# Reshaping an antibody interface, one variant at a time

The target is molybdopterin-guanine dinucleotide biosynthesis protein A from Brevibacterium.

Target sequence: MTLKAVILTGGRSRRFGGVHKPGVAVGGVSVLARAVSAVRALDPAAEVWVAGPLDGLDTAARPTVRPVVESPPFAGPLAGLAAAVAAMAPAQDSQPSTADARGSTVLVLAGDVPFLDPADLARLVDASARSDSPSGCTDASGRFQPLFAAWPEQQLRERLQDIGDVENKPVRLLWDGVEPVLAPVSPASTEDFDTPEDYRRITGSSSPSQS

Starting antibody Fv, heavy-chain and light-chain variable domains, each chain numbered sequentially: VH: DVQLQESGPSLVKPSQTLSLTCSVTGDNDPWRSYSWIRKFPGNRLEYMGFVAFNNVAVYNPSLKSRISITRDTSKNQYYLDLNSVTTEDTATYYCANGGLEYWGQGTLVTVSA VL: DIVLTQSPATLSVTPGNSVSLSCRASQSVSTVLHWYQQKSHESPRLLIKYASTSLSGIPSRFSGSGSGTDFTLSINSVETEDFGMYFCQQSKTLISTFGGGTKLEIK

The two are predicted to dock like this:
């Protein structure tokens, strides 16, 4: 069985004057670097795609991930995901059946969650593998997290093919007609940082640092 | 602000189905989940289950054969059905959001012949 | 099932004094434990989430601590409006469980 992950770092944050959240340092380590580390703590051999900028990864870390450029740029998270999944495919081999793809699980992760817990990633992967279905979760308020999920690779590919045109489409389309198996996750793995108060709690400062 | 209100009968006979409605105002986000909780005489709280987007529901195993929680997104309403009730199901029933931060006022349902 | 045991069942206190309420879990819930207040004829009110995080509008005299299996709600200088029931709740599992409650009453 193969673990793969797509971390979505594209897009702009207008709430913080254009600060690129995945590149923000928390305790000296960028949000993106923390996300990559969480996936690698779960599976050191995991194939990690980053759809969007690599800001926040140092020179040693950049060769360990696979950058993906959505086309056109800034076409939204669904387009970034589709580009990453397209890059996964048949380079592995001619896939005479879907046996290896059926064993492959893809984590779909937002790039703005600073404290992903590898145990929560494991729960999503396990739930997806056991049910042969997408798995997902809710945040602390009970809101479903469309970009914190695990998918059987073949089902994710088929879902994206069924959507077709992904440019500037809402993430909701990924989940139309899909009934995920829900897994419990800790609040740390679903908390992004969207407000000045979030920044103060995460960093101990009143404003985000840029670059 | 999110507000929740329970409605339904206050008296139900044994063996019948208890049906309650939770009406939600102040948020129509299709990703949200909503929960049902009941408080028995003697102050014991029981989490009954929740329904998330796409009518994905999770139930307390102690109720699984008798409970159904569903939603109507167009009405922003959430429904509890509890089948085959007994006097042991007499309780105050609350709906709440998934994080249990916002609760309805509760409705007392008495199960009595 | 994760069982939450609250103690004491009843706590009598003179306004102005400080108290601590205990919640013990039968297995670790990490920090995924929450505290509620419920006064007569009212709905539960969330006071503390995730062991120690106060919600907006909660008086600063309420604080929470603990992790794993042992949790405490502290009320510094109890006021007359604080009397009522207090419940802990874990949400580490998809189906939550509640403690049996502590009744805080005037001495």
């Amino acid at each position: 069985m193969t673990l793969k992950a797509v971390i979505l770092t594209g897009g702009r944050s207008r709430r913080f004057g254009g600060v690129h959240k995945p590149g923000v340092a928390v305790g000296g380590v960028s949000v993106l670097a923390r996300a990559v580390s969480a996936v690698r703590a779960l599976d050191p051999a995991a194939e990690v795609w980053v759809a969007g900028p690599l800001d926040g990864l140092d020179t040693a870390a950049r060769p360990t991930v696979r950058p993906v450029v959505e086309s056109p740029p800034f076409a939204g998270p669904l387009a970034g995901l589709a580009a990453a999944v397209a890059a996964m495919a048949p380079a592995q081999d001619s896939q005479p059946s879907t046996a290896d793809a059926r064993g492959s699980t893809v984590l779909v992760l937002a790039g703005d969650v600073p404290f992903l817990d590898p145990a929560d990633l494991a729960r999503l992967v396990d739930a997806s593998a056991r049910s042969d279905s997408p798995s997902g979760c809710t945040d602390a308020s009970g809101r479903f997290q469309p970009l914190f999920a695990a998918w059987p690779e073949q089902q994710l590919r088929e879902r994206l093919q069924d959507i077709g045109d992904v440019e500037n489409k809402p993430v909701r389309l990924l989940w139309d007609g899909v009934e995920p198996v829900l897994a419990p996750v800790s609040p740390a793995s679903t908390e992004d940082f969207d407000t000045p108060e979030d920044y103060r709690r995460i960093t101990g400062s009143s404003s985000p640092s840029q670059s | 602000d999110v507000q929740l209100q329970e409605s339904g009968p206050s008296l139900v006979k044994p063996s019948q189905t208890l049906s309650l409605t939770c009406s939600v105002t102040g948020d129509n986000d299709p990703w949200r989940s909503y929960s049902w909780i009941r408080k028995f005489p003697g102050n014991r709280l029981e989490y009954m289950g929740f329904v998330a987007f796409n009518n994905v529901a999770v139930y307390n195993p102690s109720l699984k054969s008798r409970i159904s929680i569903t939603r109507d997104t167009s009405k922003n309403q959430y429904y509890l059905d509890l089948n085959s009730v007994t006097t042991e199901d007499t309780a105050t029933y609350y709906c709440a959001n998934g994080g249990l931060e916002y609760w309805g006022q509760g409705t007392l349902v008495t199960v009595s012949a | 099932d994760i069982v939450l045991t609250q103690s004491p069942a009843t706590l009598s206190v003179t306004p102005g004094n400080s108290v601590s309420l205990s919640c013990r879990a039968s297995q670790s819930v990490s920090t995924v434990l929450h505290w509620y207040q419920q006064k007569s004829h009212e709905s539960p009110r969330l006071l503390i989430k995730y062991a120690s995080t106060s919600l907006s509008g909660i008086p600063s005299r309420f604080s929470g601590s603990g992790s794993g299996t042992d949790f405490t709600l502290s009320i510094n200088s109890v006021e007359t409006e604080d009397f009522g029931m207090y419940f802990c709740q874990q949400s580490k599992t998809l189906i939550s469980t509640f403690g049996g409650g502590t009744k805080l009453e005037i001495k």

All structures and all binding effects described here are computational predictions; none has been measured.

## 1. Heavy-chain Gly99→Arg

Heavy-chain Gly99 sits in CDR-H3, where its backbone hydrogen-bonds with the backbone of target Ser141. The substitution puts a long, positively charged side chain where there was none. In our computational screen, Gly99→Arg was predicted to weaken binding severely, so the starting antibody remains the working design. The model finds no reliable placement for Arg99, and the contact with Ser141 can no longer be counted on. The likely reason is size: a spot that suits glycine probably has little room for arginine.

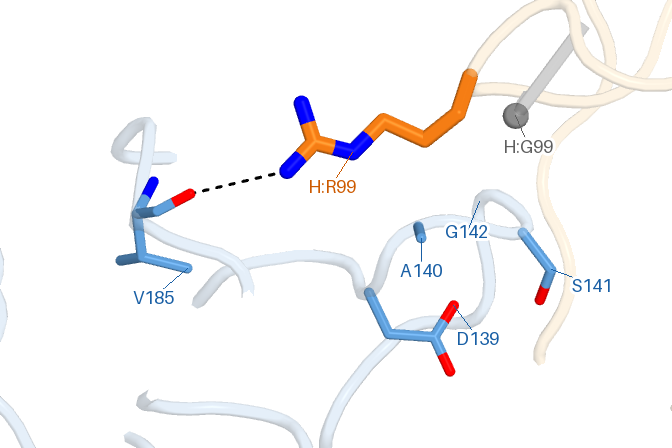
Close-up of heavy-chain Gly99→Arg, with the old side chain in gray, the new one in orange and target residues Asp139, Ala140, Ser141, Gly142 and Val185 in blue. Here and below, any dashes link polar atoms that lie close in one sampled model; the discussion ignores those that don't recur across predictions.

## 2. Light-chain Val32→Glu

Light-chain Val32, in CDR-L1, only grazes target Pro187. The substitution replaces a short hydrophobic side chain with a longer, negatively charged one. For binding to the target, Val32→Glu is predicted to be beneficial, and it is carried forward into the working design. Glu32 now rests against Pro187. Its extra length probably accounts for the fuller contact; the model shows no partner for its charge.

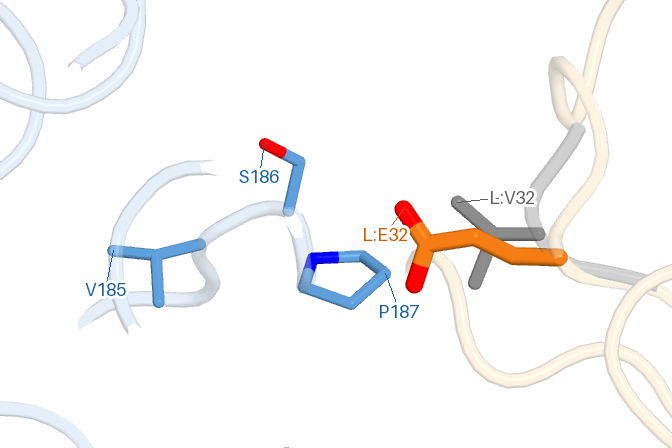
Close-up of light-chain Val32→Glu beside target residues Val185, Ser186 and Pro187.

## 3. Heavy-chain Asn54→Phe

Heavy-chain Asn54 lies in CDR-H2, and its side chain hydrogen-bonds to the backbone of target Trp175 and Val178. Phenylalanine is larger and cannot make such bonds. Predicted consequence of Asn54→Phe: weakened binding. The working design stays as it was. Phe54 packs against target Trp175 and Asp176 instead, while neighboring heavy-chain Val56 loses its packing against target Glu179. The new aromatic contact does not seem to repay the disturbance, perhaps because the ring is too bulky for this position.

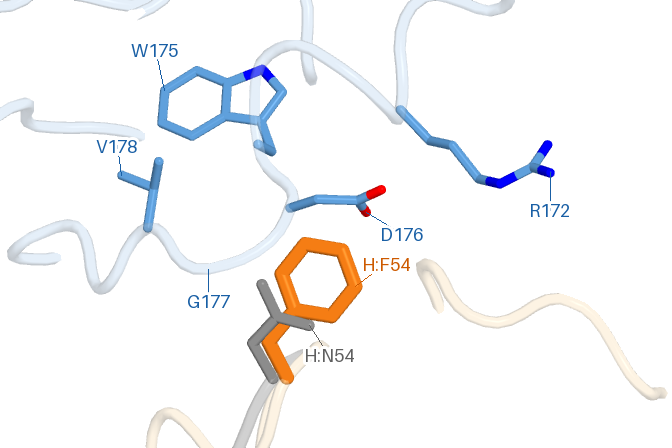
Close-up of heavy-chain Asn54→Phe near target residues Arg172, Trp175, Asp176, Gly177 and Val178.

## 4. Heavy-chain Asp29→Trp

Heavy-chain Asp29, in CDR-H1, forms a salt bridge with target Arg143. Tryptophan brings a large aromatic ring and no charge. Engagement of the target by the Asp29→Trp variant is predicted to wane sharply, and the substitution is dropped. Trp29 has no dependable modelled position, so no replacement contact can be described. The likeliest explanation is the loss of a negative charge opposite a positively charged arginine, although the added bulk may also contribute.

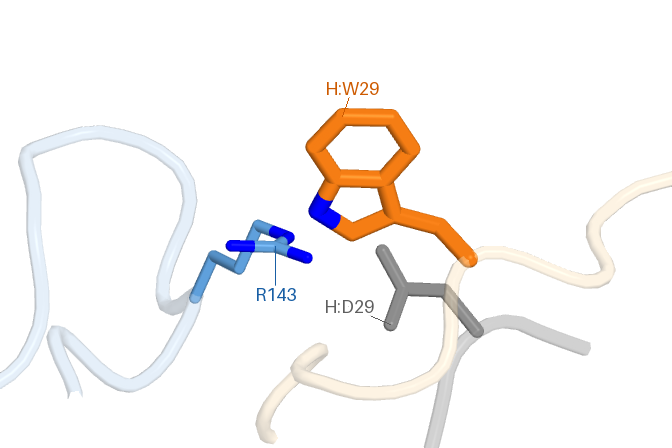
Close-up of heavy-chain Asp29→Trp, the variant laid onto the earlier design's pose, with target residue Arg143.

## 5. Light-chain Glu32→Lys with light-chain Tyr50→Met

This variant changes two light-chain residues together. Glu32, in CDR-L1, packs against target Pro187; Tyr50, in CDR-L2, packs against target Ala140 and the same proline. In our computational screen, Glu32→Lys combined with Tyr50→Met was predicted to weaken binding severely, and neither is kept. The model places neither Lys32 nor Met50 with confidence. One substitution reverses a charge and the other removes an aromatic ring, but the pair was tested only together, so the damage cannot be assigned to either.

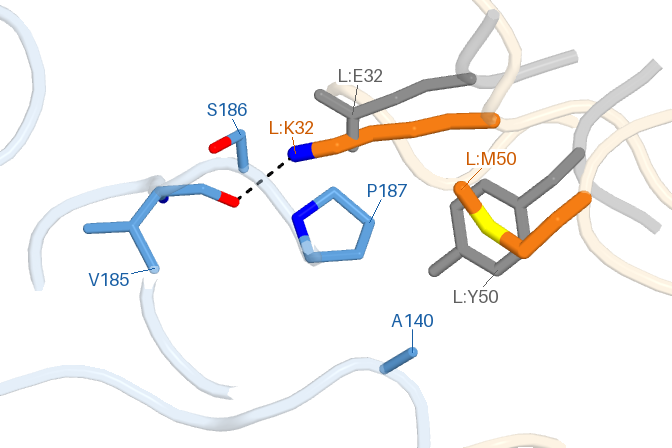
Close-up of light-chain Glu32→Lys and Tyr50→Met around target residues Ala140, Val185, Ser186 and Pro187.

## 6. Heavy-chain Pro30→Glu with light-chain Lys92→Pro

Here one residue changes on each chain. Heavy-chain Pro30, in CDR-H1, has no steady contact with the target. Light-chain Lys92, in CDR-L3, sits near target Arg123, which carries the same positive charge. For binding to the target, Pro30→Glu plus Lys92→Pro is predicted to be beneficial, and both enter the working design. Glu30 forms a salt bridge with target Arg172, and heavy-chain Phe53 gains packing against that arginine. Pro92 merely grazes target Pro184. A new polar partner for Arg172 and relief of a like-charge clash are both plausible causes, and this variant cannot separate them.

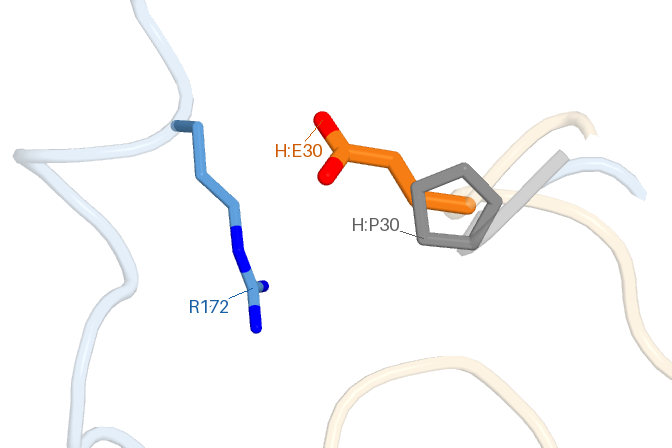
Close-up of heavy-chain Pro30→Glu with target residue Arg172.

## 7. Heavy-chain Phe53→Gly with light-chain Tyr50→Phe

Heavy-chain Phe53, in CDR-H2, packs against target Phe144, Arg172, Trp175 and Pro180. Light-chain Tyr50 again covers Ala140 and Pro187. The first substitution deletes a whole aromatic side chain; the second removes only a hydroxyl group. Predicted consequence of Phe53→Gly with Tyr50→Phe: greatly weakened binding. The working design is unchanged. Neither new residue has a trustworthy modelled position. Losing the broad hydrophobic surface of Phe53 is the more drastic change and may well dominate, but the pairing leaves that unproven.

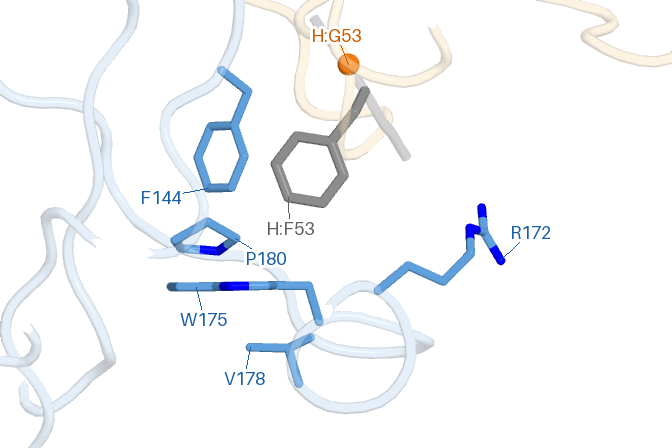
Close-up of heavy-chain Phe53→Gly among target residues Phe144, Arg172, Trp175, Val178 and Pro180.

## 8. Heavy-chain Ala52→Ile

Heavy-chain Ala52, in CDR-H2, makes only slight contact with target Leu182. Isoleucine keeps the hydrophobic character but adds bulk. Engagement of the target by the Ala52→Ile variant is predicted to intensify, and the substitution joins the working design. Ile52 packs against target Phe144 and Leu182, and heavy-chain Val58 also comes to rest on Leu182. There are costs: Phe53 gives up Pro180, and Asn54 loses hydrogen bonds to Arg172 and to the backbone of Trp175. The added hydrophobic contact probably outweighs them.

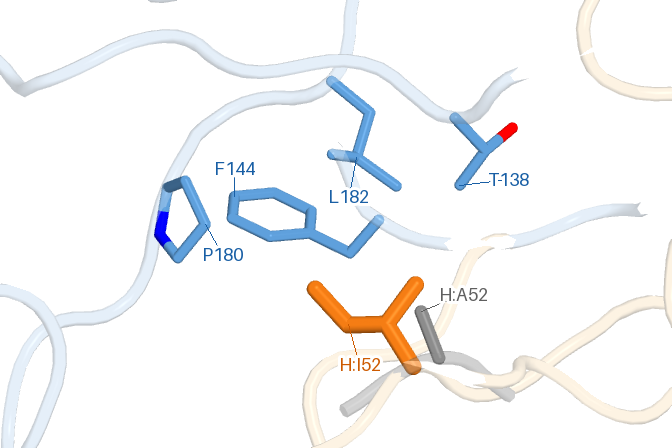
Close-up of heavy-chain Ala52→Ile with target residues Thr138, Phe144, Pro180 and Leu182.

## 9. Heavy-chain Asn54→Trp with heavy-chain Gly98→Asp

Asn54 now keeps one side-chain hydrogen bond, to the backbone of target Val178. Gly98, in CDR-H3, lightly touches target Ser141 and Gly142. This variant puts a very large aromatic residue at the first position and a negative charge at the second. In our computational screen, Asn54→Trp with Gly98→Asp was predicted to weaken binding severely, so neither is retained. Both new side chains lack a confident placement. Each adds bulk to a position occupied by something smaller, which may be the problem, but their separate effects are unknown.

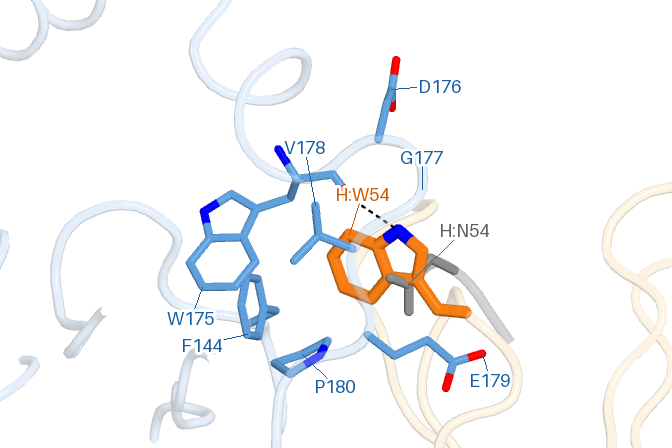
Close-up of heavy-chain Asn54→Trp near target residues Phe144, Trp175, Asp176, Gly177, Val178, Glu179 and Pro180.

## 10. Heavy-chain Ser33→Asn

Heavy-chain Ser33, in CDR-H1, holds target Gly142 twice: backbone to backbone, and through its side chain to the glycine's backbone. Asparagine is larger but still polar. For binding to the target, Ser33→Asn is predicted to be neutral, and the working design keeps serine. The backbone pairing survives, while the side chain now packs on Gly142 rather than hydrogen-bonding to it. Elsewhere, heavy-chain Arg32 gains a hydrogen bond to the backbone of Ser141, and Ile52 reaches Pro180. These gains may offset the lost bond.

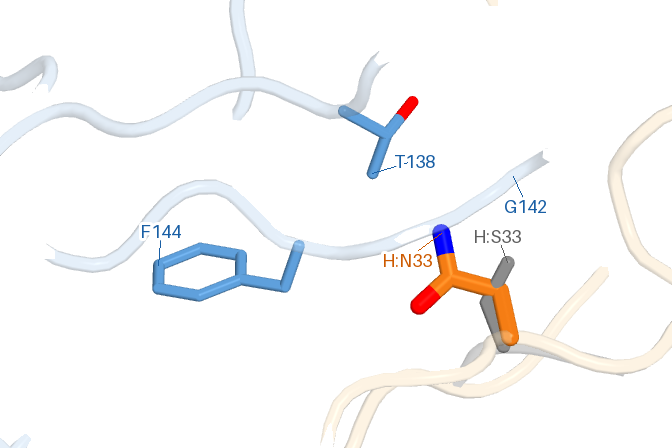
Close-up of heavy-chain Ser33→Asn with target residues Thr138, Gly142 and Phe144.

## 11. Heavy-chain Phe53→Ile

In the working design, Phe53 packs against target Phe144, Arg172 and Trp175. Isoleucine is hydrophobic but smaller and not aromatic. Predicted consequence of Phe53→Ile: preserved binding. It is not carried forward. Ile53 holds on to Phe144 and Trp175 but leaves Arg172. Asn54 recovers hydrogen bonds to Arg172 and the backbone of Trp175, whereas Asp29 loses packing on Arg143 and Val58 loses Leu182. A hydrophobic side chain appears to be enough here, with gains and losses roughly balancing.

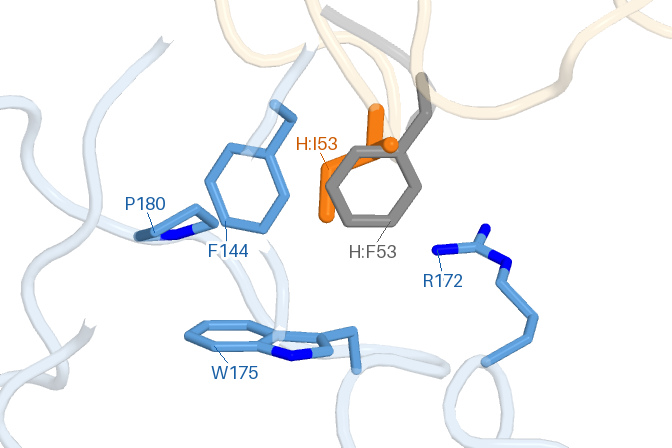
Close-up of heavy-chain Phe53→Ile beside target residues Phe144, Arg172, Trp175 and Pro180.

## 12. Heavy-chain Ile52→Leu with light-chain Tyr50→Phe

Ile52 packs against target Phe144 and Leu182, and light-chain Tyr50 against Ala140 and Pro187. Both substitutions are conservative: one rearranges a hydrophobic side chain, the other drops a hydroxyl. Engagement of the target by the Ile52→Leu and Tyr50→Phe variant is predicted to wane, and the working design stands. Yet both new residues keep the contacts of the old ones, and the only listed loss is Val58's packing on Leu182. The contacts do not really explain the result, nor do they show which substitution matters more.

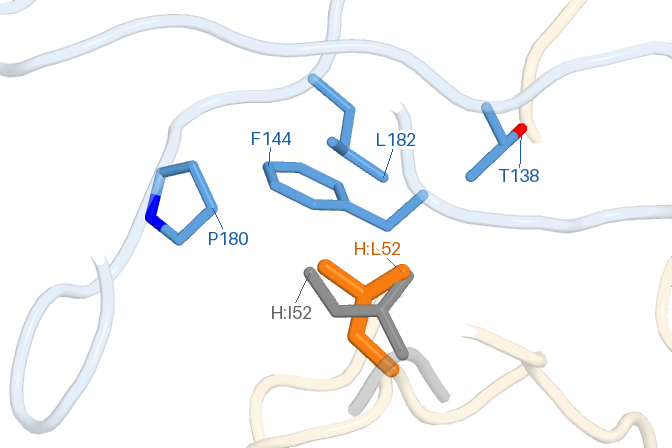
Close-up of heavy-chain Ile52→Leu with target residues Thr138, Phe144, Pro180 and Leu182.

## 13. Heavy-chain Phe53→Met

Phe53 is again the residue changed, starting from its packing on target Phe144, Arg172 and Trp175. Methionine offers a flexible, hydrophobic side chain without a ring. In our computational screen, Phe53→Met was predicted to leave binding unchanged, and phenylalanine stays. Met53 packs against Phe144, Trp175 and Pro180, giving up Arg172, while Asn54 regains its hydrogen bond to the backbone of Trp175. Hydrophobic bulk seems to serve this position even without aromaticity.

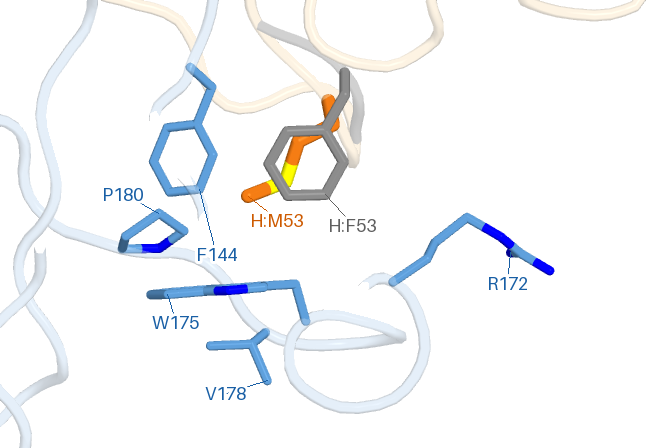
Close-up of heavy-chain Phe53→Met among target residues Phe144, Arg172, Trp175, Val178 and Pro180.

## 14. Light-chain Pro92→Ala

Light-chain Pro92 sits at the margin of the interface, only just meeting target Pro184. Alanine is smaller and equally uncharged. For binding to the target, Pro92→Ala is predicted to be neutral, and the working design does not change. Ala92 makes the same marginal contact, though heavy-chain Val58 loses its packing on Leu182. With so little touching the target at this position, a small effect is unsurprising.

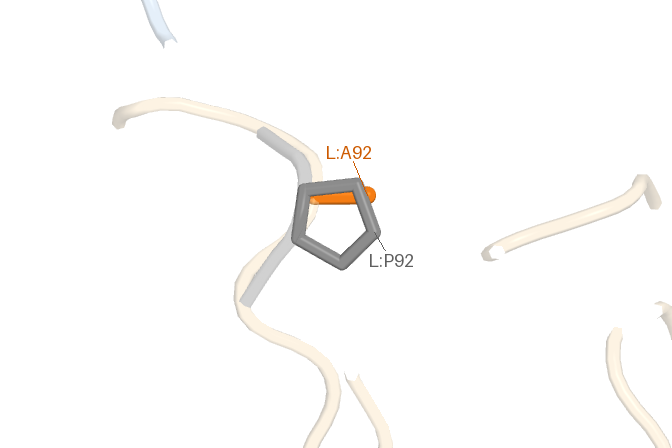
Close-up of light-chain Pro92→Ala, where no target residue is close enough to be drawn.

## 15. Heavy-chain Glu30→Gln

Heavy-chain Glu30 both packs against target Arg172 and forms a salt bridge with it. Glutamine has nearly the same size and shape but no charge. Predicted consequence of Glu30→Gln: preserved binding. Glutamate remains in the working design. Gln30 still packs on Arg172 and replaces the salt bridge with a hydrogen bond. Polar contact with the arginine may therefore matter more here than a full negative charge.

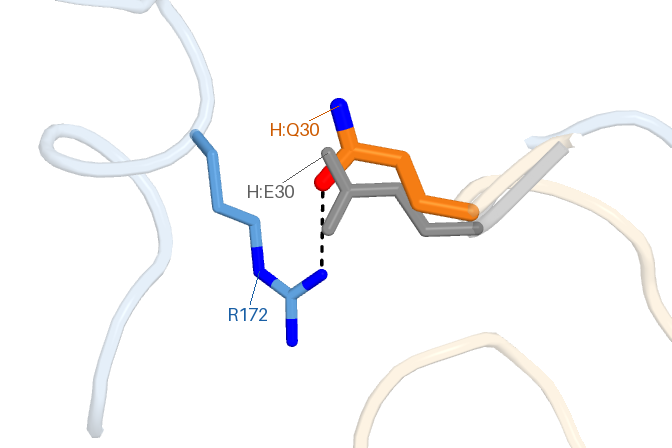
Close-up of heavy-chain Glu30→Gln with target residue Arg172.

## 16. Heavy-chain Asn54→Gly

Asn54 still hydrogen-bonds through its side chain to the backbone of target Val178. Glycine removes that side chain altogether. Engagement of the target by the Asn54→Gly variant is predicted to persist unchanged, and asparagine is kept. Gly54 merely brushes target Glu179, while Phe53 picks up packing on Pro180, which may compensate. In this setting, the hydrogen bond to Val178 looks dispensable.

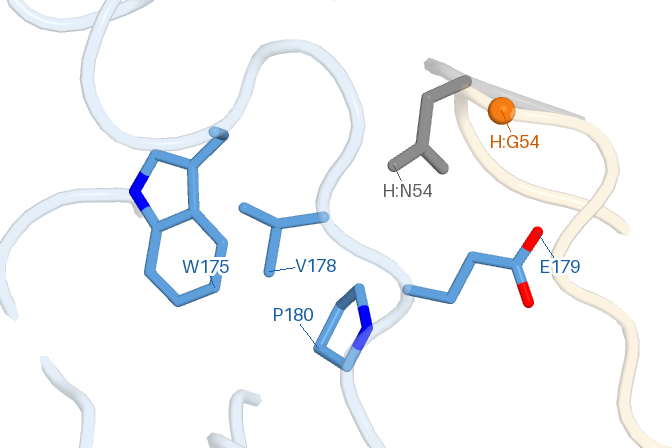
Close-up of heavy-chain Asn54→Gly near target residues Trp175, Val178, Glu179 and Pro180.

## The best design

The best design is the one reached with Ala52→Ile. It combines light-chain Val32→Glu and Lys92→Pro with heavy-chain Pro30→Glu and Ala52→Ile, and is predicted to bind far better than the starting antibody.

Final sequence: VH: DVQLQESGPSLVKPSQTLSLTCSVTGDNDEWRSYSWIRKFPGNRLEYMGFVIFNNVAVYNPSLKSRISITRDTSKNQYYLDLNSVTTEDTATYYCANGGLEYWGQGTLVTVSA VL: DIVLTQSPATLSVTPGNSVSLSCRASQSVSTELHWYQQKSHESPRLLIKYASTSLSGIPSRFSGSGSGTDFTLSINSVETEDFGMYFCQQSPTLISTFGGGTKLEIK

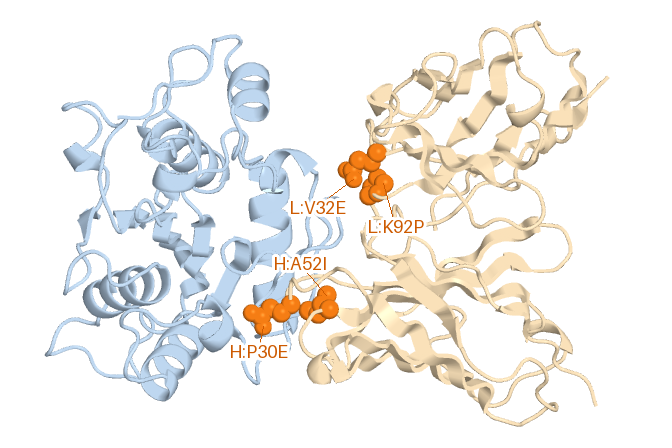
The whole final complex, with the target in pale blue, the binder in pale orange and the side chains that differ from the start as orange spheres.

## What this target wants from a binder

The predictions favor a heavy-chain-led interface with a hydrophobic center and polar contacts around it. At the center, heavy-chain position 53 wants a hydrophobic side chain against target Phe144 and Trp175: phenylalanine, isoleucine and methionine score alike, while glycine fared very badly in a paired variant. Position 52 benefits from isoleucine over alanine, filling space by Phe144 and Leu182; leucine remains in doubt because it was tried only alongside a light-chain change.

Toward the target's arginines, the predictions favor keeping Asp29 opposite Arg143 and placing a polar residue, glutamate or glutamine, at position 30 to meet Arg172. Position 33 tolerates serine or asparagine, both of which keep the backbone bond to Gly142. Position 54 accepts asparagine or glycine but not phenylalanine, and tryptophan failed in company, so large aromatics are best avoided there. Gly99 should stay small.

On the light chain, glutamate at position 32 is favored over valine for its contact with Pro187. Tyr50 is best left alone, since every variant that altered it was predicted to be worse, though always with another substitution present. Position 92 does well with a small, uncharged residue such as proline or alanine; lysine there sits close to target Arg123, a like-charge pairing that is sensible to avoid even though its cost was never isolated.